# Fitting a nanobody to a strand of TonB

This site on the energy transducer TonB from Alphaproteobacteria posed a mixed chemical problem. A strand offered backbone hydrogen bonds and hydrophobic side chains, but glutamates and arginines lay close by, and charged groups are costly to cover without a polar partner.

Target sequence: AQQAAQASAPAAPTARRGAADGLDVSAPPGASRNYAAKVRSWLYAHKIYPRRARMRHEEGRVQVRFVIDRAGVLIEGVIIQGSGNGALDEEAAAMMRRASPFPKAPGDVPGERIEFVAPIEFILPV

Starting nanobody (VHH): QVQLVESGGGVVQTGDSLMLSCTVSGHTSSVNAVGWFRQTPRKQREFVAAIMWLLGTTIYGNSVKGRFTVSRDNAKNMVYLRMNSLKPEDTAVYFCAVIVNSPILTGTPEEYDYWGQGTQVTVSS

Co-folded model of the target and the binder:
């Protein structure tokens, strides 16, 4: 099988992760989870199933990690686990680009840069 | 607008180490990520490793994780690929490539805007 590019972040200052939300800040957990959910929902609202992949009934999952500044501007977007499908991986990159700027960081979420880990699912209805 | 030159290729033995260099020149302020890919005559191009220009975040292909290290020297506008524990299956032409004007780090070759000419690495038994 084709081995997709996989990441190991050399500097993992926010490698601590809970569930798929991936937010690792020093704010109280509730505040961080609310913001993480908002950011993730915002990202998913920008997903466009690639037409070629849809026509070929290609499904997959792409794991991404991204960093935004306090204004929500995308600083870094990483495909840490590709789907094995180039069109889906390209869409994952594109949707991170289109989603910028993300919702602004609230005052009770600290840090100049905020990191998120999220799965992007490409699943077709029956 | 961005030029890339690989160097450091050669013939080595199984188990040896080798370091490749990629010199990045031209409009380097637009560079966001530098990646290494490899190509053999009978296989499709394979992702090896990549590094974010400013933040230094790295990702690796599964076949090289734990053996290869990508790094950057900001003062010299160079990116390095240190290849340890080389195997015959690592034999390939190695290319460096850059992503410009997008803060994306990926192993997807279609995202890379400029490519070097490649350097041959041959690992003998």
């Amino acid at each position: 099988a084709q081995q997709a590019a996989q990441a190991s972040a050399p500097a993992a200052p926010t490698a601590r992760r809970g569930a798929a939300d991936g937010l690792d800040v020093s704010a109280p957990p509730g505040a961080s989870r609310n913001y993480a959910a908002k950011v993730r929902s915002w990202l998913y609202a920008h997903k466009i199933y690639p037409r070629r992949a849809r026509m070929r009934h290609e499904e997959g999952r792409v794991q991404v990690r991204f960093v935004i500044d306090r204004a929500g501007v995308l600083i870094e977007g990483v495909i840490i686990q590709g789907s094995g499908n180039g069109a889906l991986d390209e869409e994952a990159a594109a949707m991170m680009r289109r989603a910028s700027p993300f919702p602004k960081a609230p005052g009770d979420v600290p840090g100049e840069r905020i990191e998120f880990v999220a799965p992007i699912e490409f699943i077709l209805p029956v | 607008q961005v030029q890339l030159v690989e160097s450091g290729g050669g013939v080595v033995q199984t188990g040896d180490s080798l370091m490749l260099s990629c010199t990045v020149s031209g409009h380097t302020s637009s560079v966001n990520a530098v990646g290494w890919f490899r190509q053999t005559p009978r296989k499709q191009r394979e992702f090896v490793a990549a590094i974010m220009w400013l933040l230094g975040t790295t990702i690796y292909g599964n076949s090289v994780k734990g053996r290869f290290t990508v790094s950057r020297d900001n003062a010299k506008n160079m990116v390095y690929l240190r290849m340890n524990s080389l195997k015959p299956e690592d034999t390939a032409v190695y290319f460096c490539a850059v992503i410009v004007n997008s803060p994306i780090l990926t192993g997807t070759p279609e995202e890379y805007d400029y490519w070097g000419q490649g350097t041959q690495v041959t690992v003998s038994s």

All structures and binding outcomes here were predictions, with no experimental measurements behind them. Numbering runs sequentially along each chain rather than by an antibody scheme.

Initially, the binder's CDR2 loop rested Met52, Leu55 and Thr57 against target Glu76. In CDR3, Pro103 and Leu105 paired with the target strand through their backbones, Ile104 reached a helix, and Glu111 formed a salt bridge with target Arg97. Each step altered the working design, meaning the best so far.

## CDR2 around target Glu76

The Leu55Val substitution was predicted to compromise affinity for the target. Leucine had rested against target Glu76, whereas the valine variant could not be placed reliably. A shorter side chain may have lacked the necessary reach, and leucine stayed.

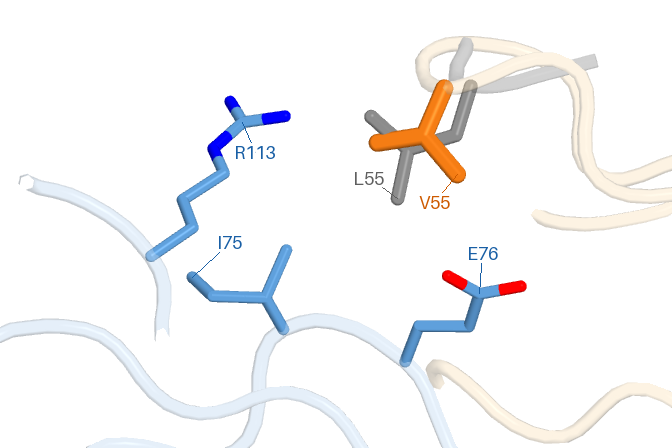
Leu55Val near target Ile75, Glu76 and Arg113, with the old side chain gray, the new one orange and target residues blue. Here and below, any dashes link polar atoms that lie close in one sampled model; only those that persist from model to model count as bonds in the text.

If tested, Met52Ser/Thr57Ser would be expected to come out far ahead of the working design. Ser52 hydrogen-bonded to target Glu76, where methionine had only packed, and Ser57 kept threonine's bond to that glutamate while adding one to target Arg65. Small hydroxyl groups plausibly suited the carboxylate, although neither substitution was tried alone.

The binder also shifted, bringing Leu55 onto target Val67. Pro103 left target Ile75, while Leu105's backbone bond and Thr106's contact with target Ile79 were lost. Both serines were carried forward.

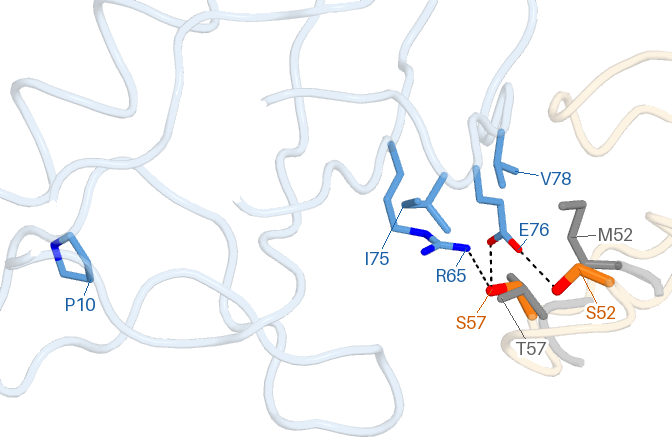
Met52Ser/Thr57Ser with target Arg65, Ile75, Glu76 and Val78.

## The target strand and its flanks

For Leu105Tyr, the takeaway was that predicted binding deteriorated sharply. Tyrosine preserved this CDR3 position's backbone bond to target Gly77 and its contact with Val78, and also leaned on Glu76. As the binder moved, its Ile59 met target Val78, but Ser57 lost its bond to target Arg65. Accommodating the ring may have disturbed CDR2, and the substitution was dropped.

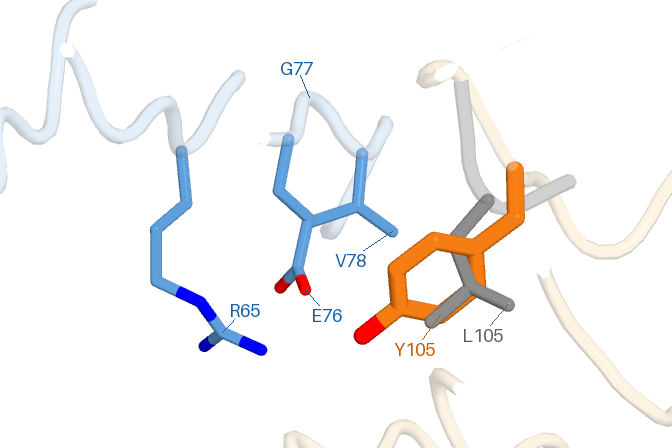
Leu105Tyr with target Arg65, Glu76, Gly77 and Val78.

Leu55Val/Glu111Asp drew a computed binding call of greatly weakened relative to the working design. In a shifted pose, Val55 still touched target Val67 and Glu76 but missed Arg113, which leucine had reached. Glu111 had by then only grazed target Arg97, and aspartate found no lasting partner. Either shortening could have contributed, though valine had already fared poorly alone.

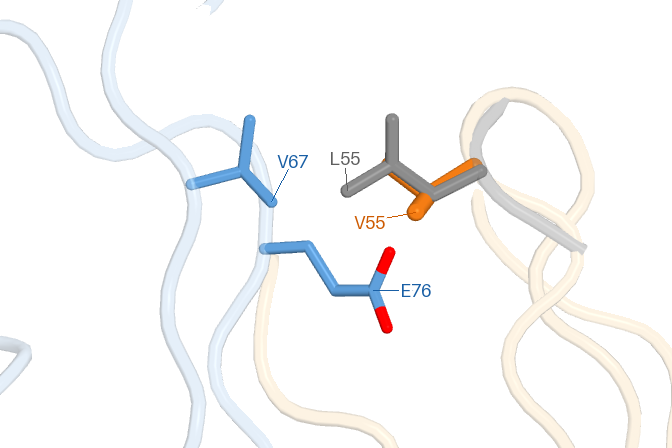
Leu55Val beside target Val67 and Glu76, with the old binder overlaid on the new pose.

The Ser52Pro substitution severely compromised modelled affinity. Serine had hydrogen-bonded to target Glu76, and with proline no dependable arrangement emerged. Proline has no hydroxyl and restricts the backbone, so it may have cost CDR2 both a bond and its shape.

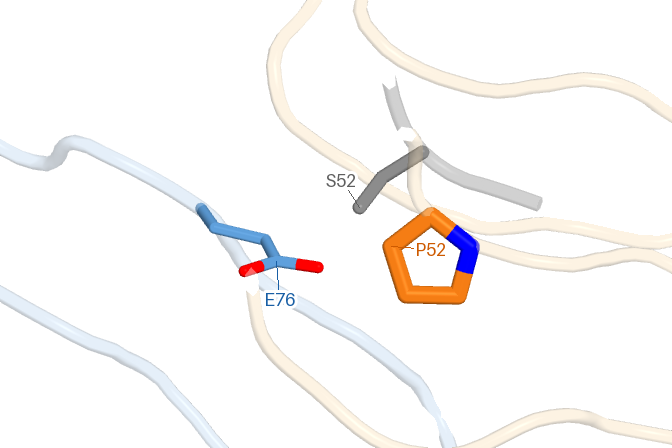
Ser52Pro beside target Glu76.

Leu105Gln was expected to come out far behind the working design. Leucine had covered target Val78 while its backbone bonded to Gly77, but the glutamine variant's placement was uncertain. Glutamine can make the same backbone bond, which suggested that the hydrophobic side chain mattered too. Leucine was retained.

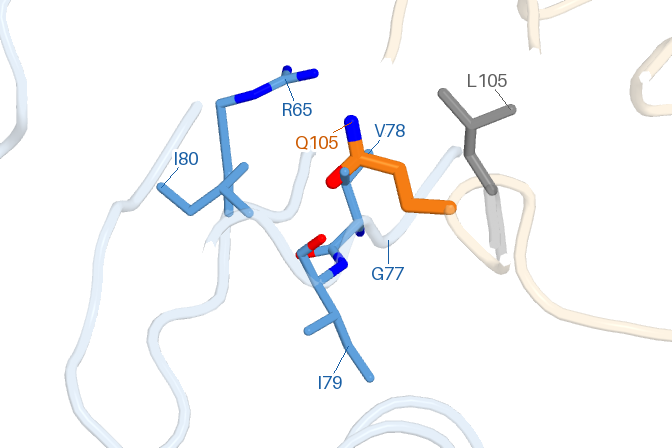
Leu105Gln overlaid on the earlier pose, near target Arg65, Gly77, Val78 and Ile79.

The verdict on Leu54Trp/Pro103His/Leu105Val was a steep deterioration in predicted binding. Trp54 lost leucine's contact with target Arg113. With the binder repositioned, His103 lay against target Ile75 instead of Leu74 and kept the backbone bond to Gly77. Val105 retained leucine's contacts, adding packing on target Glu76 and a backbone bond to Ile79. That extra strand pairing did not rescue the combination, and the blame could not be assigned to one substitution.

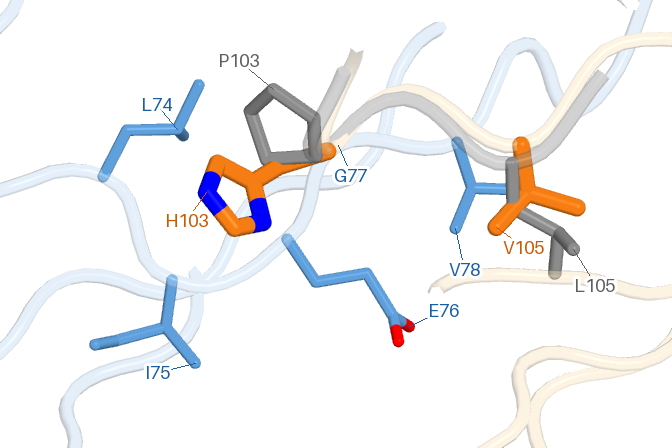
Pro103His/Leu105Val along target Leu74 through Val78.

For Ile104Phe, the computed call was binding much weaker than the working design's. Isoleucine had fitted between target Gly77 on the strand and Ala93, Met96 and Arg97 on the helix. The phenylalanine variant yielded no trustworthy complex, perhaps because a rigid ring was too bulky for that space.

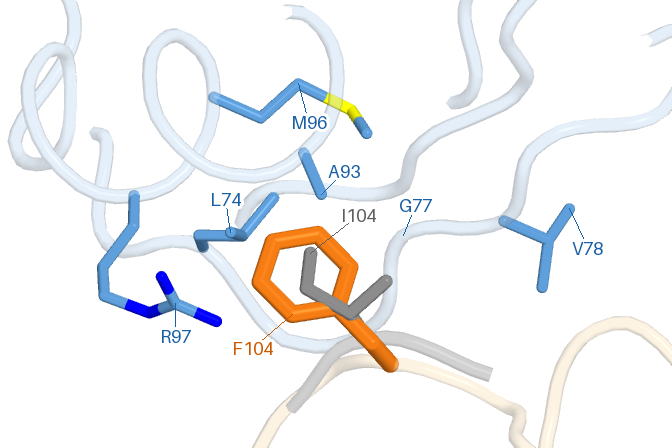
Ile104Phe among target Gly77, Ala93, Met96 and Arg97.

## The CDR2 rim and the neighbouring CDR3 contacts

The Leu54Asn/Gly107Ser pair reduced predicted affinity and was set aside. Asn54 gave up leucine's packing on target Arg113, while binder position 107 had no persistent contact before or after. The lost packing was a plausible cause, though replacing a flexible glycine could also have affected CDR3.

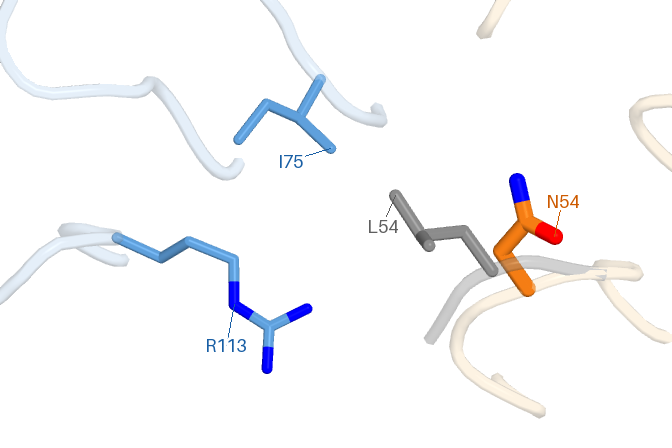
Leu54Asn with target Ile75 and Arg113.

Trp53Arg was predicted to come out ahead of the working design. Neither residue at this CDR2 position touched the target consistently, so the contacts did not explain the gain. Arg53 was carried forward.

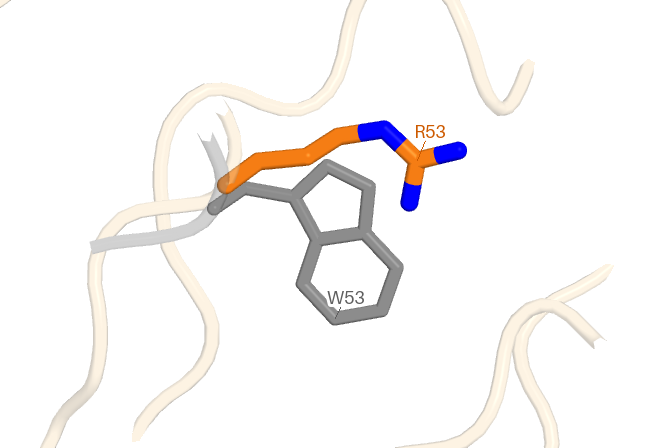
Trp53Arg, with no target residue near enough to be drawn.

With Ser52Lys/Leu54Asn/Pro103Ser, the upshot was that modelled binding fell steeply. The original residues had engaged target Glu76, Arg113, Leu74 and Gly77, and the variant had no well-defined position on TonB. Lysine might seem a natural partner for Glu76, but offering an opposite charge was not enough in this combination.

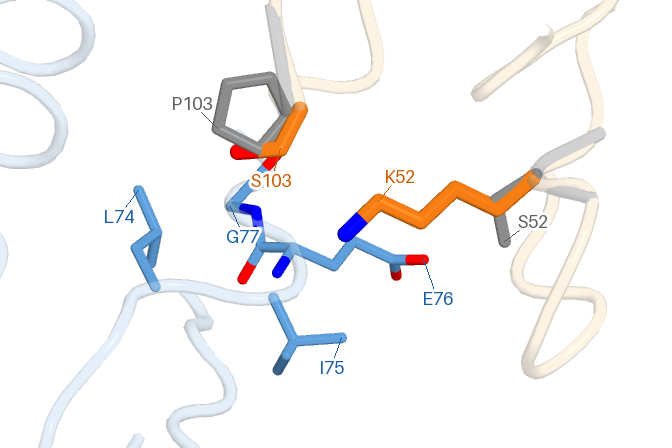
Ser52Lys/Pro103Ser overlaid on the earlier pose, beside target Leu74 through Gly77.

The binding prediction for Ser52Leu/Pro103Tyr read greatly weakened relative to the working design. Leucine could not reproduce serine's hydrogen bond to target Glu76, and tyrosine put a large ring where proline had met target Leu74. Either could have hurt, but no reliable structure emerged to show new contacts.

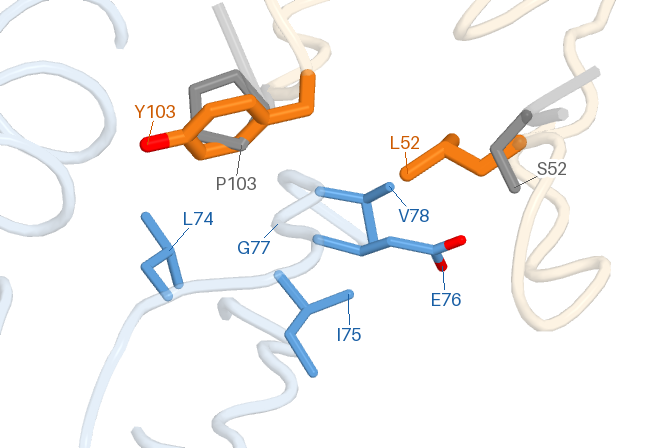
Ser52Leu/Pro103Tyr with target Leu74 through Val78.

## Across the strand and the helix

The Leu54Lys/Pro103Ile/Glu111Tyr substitutions boosted predicted affinity, and all were kept. Where Glu111 had only brushed target Arg97, Tyr111 packed against target Glu90 and hydrogen-bonded to it. Ile103 preserved proline's contact with target Leu74 and its backbone bond to Gly77. Lys54 traded packing on target Arg113 for Ile75, although its positive charge remained near that arginine.

In the adjusted pose, Ile104 picked up contact with target Ala93, and Leu105 regained its backbone bond to target Ile79. A neutral hydrogen-bond donor plausibly suited the helix's glutamate, but the credit belonged to the whole set.

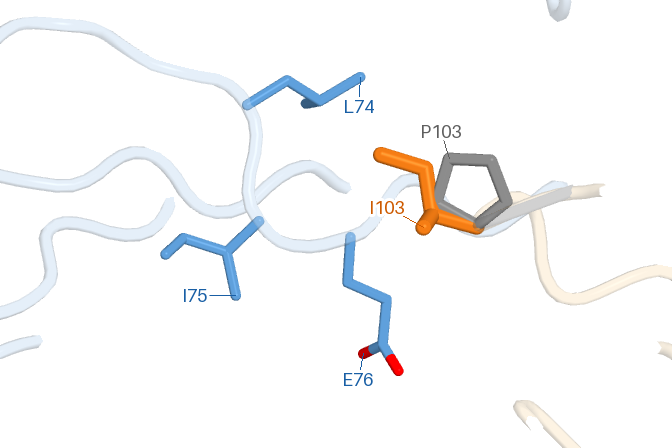
Pro103Ile near target Leu74, Ile75 and Glu76, with the old binder overlaid on the new pose.

In a test, Ser52Trp/Tyr111Met would be expected to trail the working design by a wide margin. It removed the hydroxyls that had bonded to target Glu76 and Glu90, and no convincing binding geometry remained. Losing those partners, or crowding CDR2 with tryptophan, could have accounted for the drop.

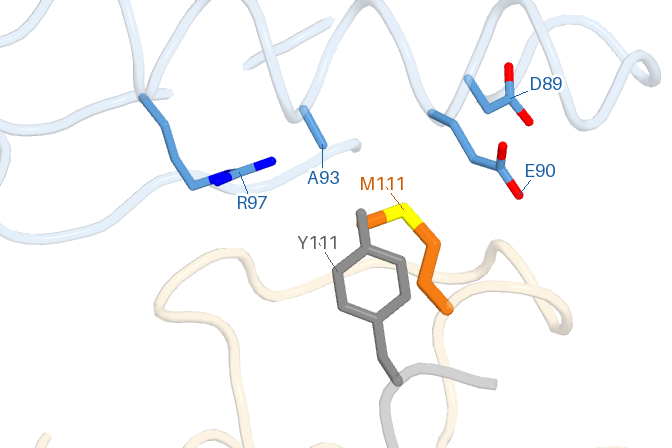
Tyr111Met with target Asp89, Glu90, Ala93 and Arg97.

The takeaway for Thr58Tyr/Ile104Thr was that computed binding worsened greatly. Binder position 58 only skimmed target Arg65 with either residue. Thr104 kept contact with target Gly77 and Ala93 but exchanged Arg97 for Ile79, and as the binder moved, Tyr111 lost its bond to target Glu90. A smaller, more polar residue at 104 may have supported the helix contacts less well, though this step did not isolate it.

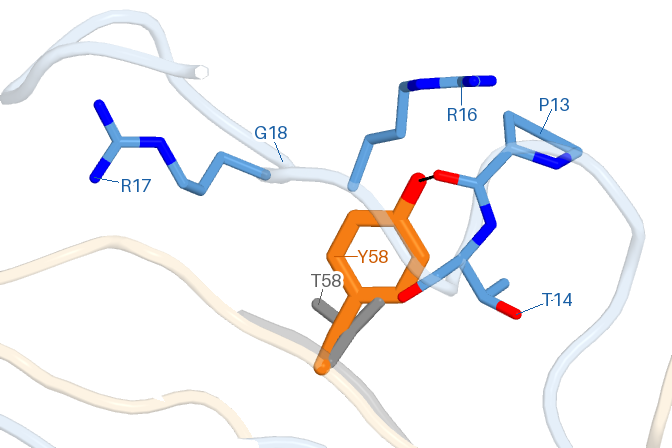
Thr58Tyr near target Pro13, Thr14, Arg16 and Arg17, with the old binder overlaid on the new pose.

Ser52Glu received a predicted binding call of far weaker than the working design. Serine's hydroxyl had bonded to target Glu76, and the glutamate variant could not be positioned with confidence. Repulsion between carboxylates was a reasonable inference, and serine stayed.

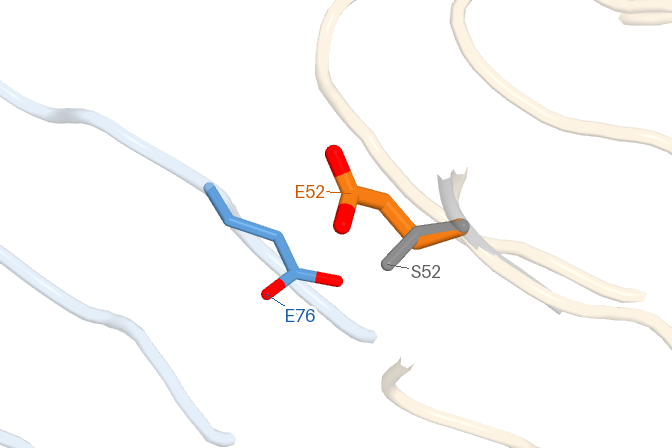
Ser52Glu beside target Glu76.

## The interface as a whole

The best design carried Met52Ser/Trp53Arg/Leu54Lys/Thr57Ser/Pro103Ile/Glu111Tyr. It was predicted to bind far better than the starting nanobody, with a confidently modelled interface.

Final sequence: QVQLVESGGGVVQTGDSLMLSCTVSGHTSSVNAVGWFRQTPRKQREFVAAISRKLGSTIYGNSVKGRFTVSRDNAKNMVYLRMNSLKPEDTAVYFCAVIVNSIILTGTPEYYDYWGQGTQVTVSS

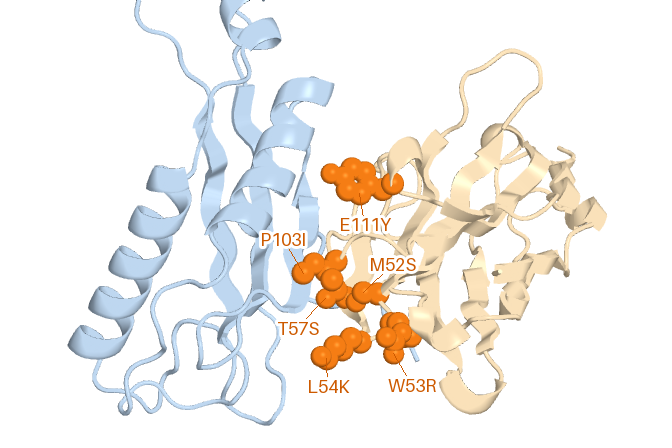
The final complex, with TonB pale blue, the nanobody pale orange and side chains that differ from the start as orange spheres.

In CDR2, the predictions favored small hydroxyl side chains at 52 and 57, facing target Glu76. Every variant that replaced Ser52 fared far worse, although only proline and glutamate were tried alone. Leucine was preferred to valine at 55, where it finally touched target Arg16, Val67, Glu76 and Arg113. Arg53 helped for reasons the contacts left open.

In CDR3, they favored aliphatic residues along the strand: Ile103 against target Leu74, Ile104 reaching target Ala93 and Arg97, and Leu105 over target Val78, with backbone pairing to target Gly77 and Ile79. Tyr111 supplied a partner for target Glu90, though it, Ile103 and Lys54 were supported only as a group. The choices to avoid, by these predictions, were proline, charge or bulk at 52, a shorter side chain at 55, and aromatic or polar replacements at 104 and 105.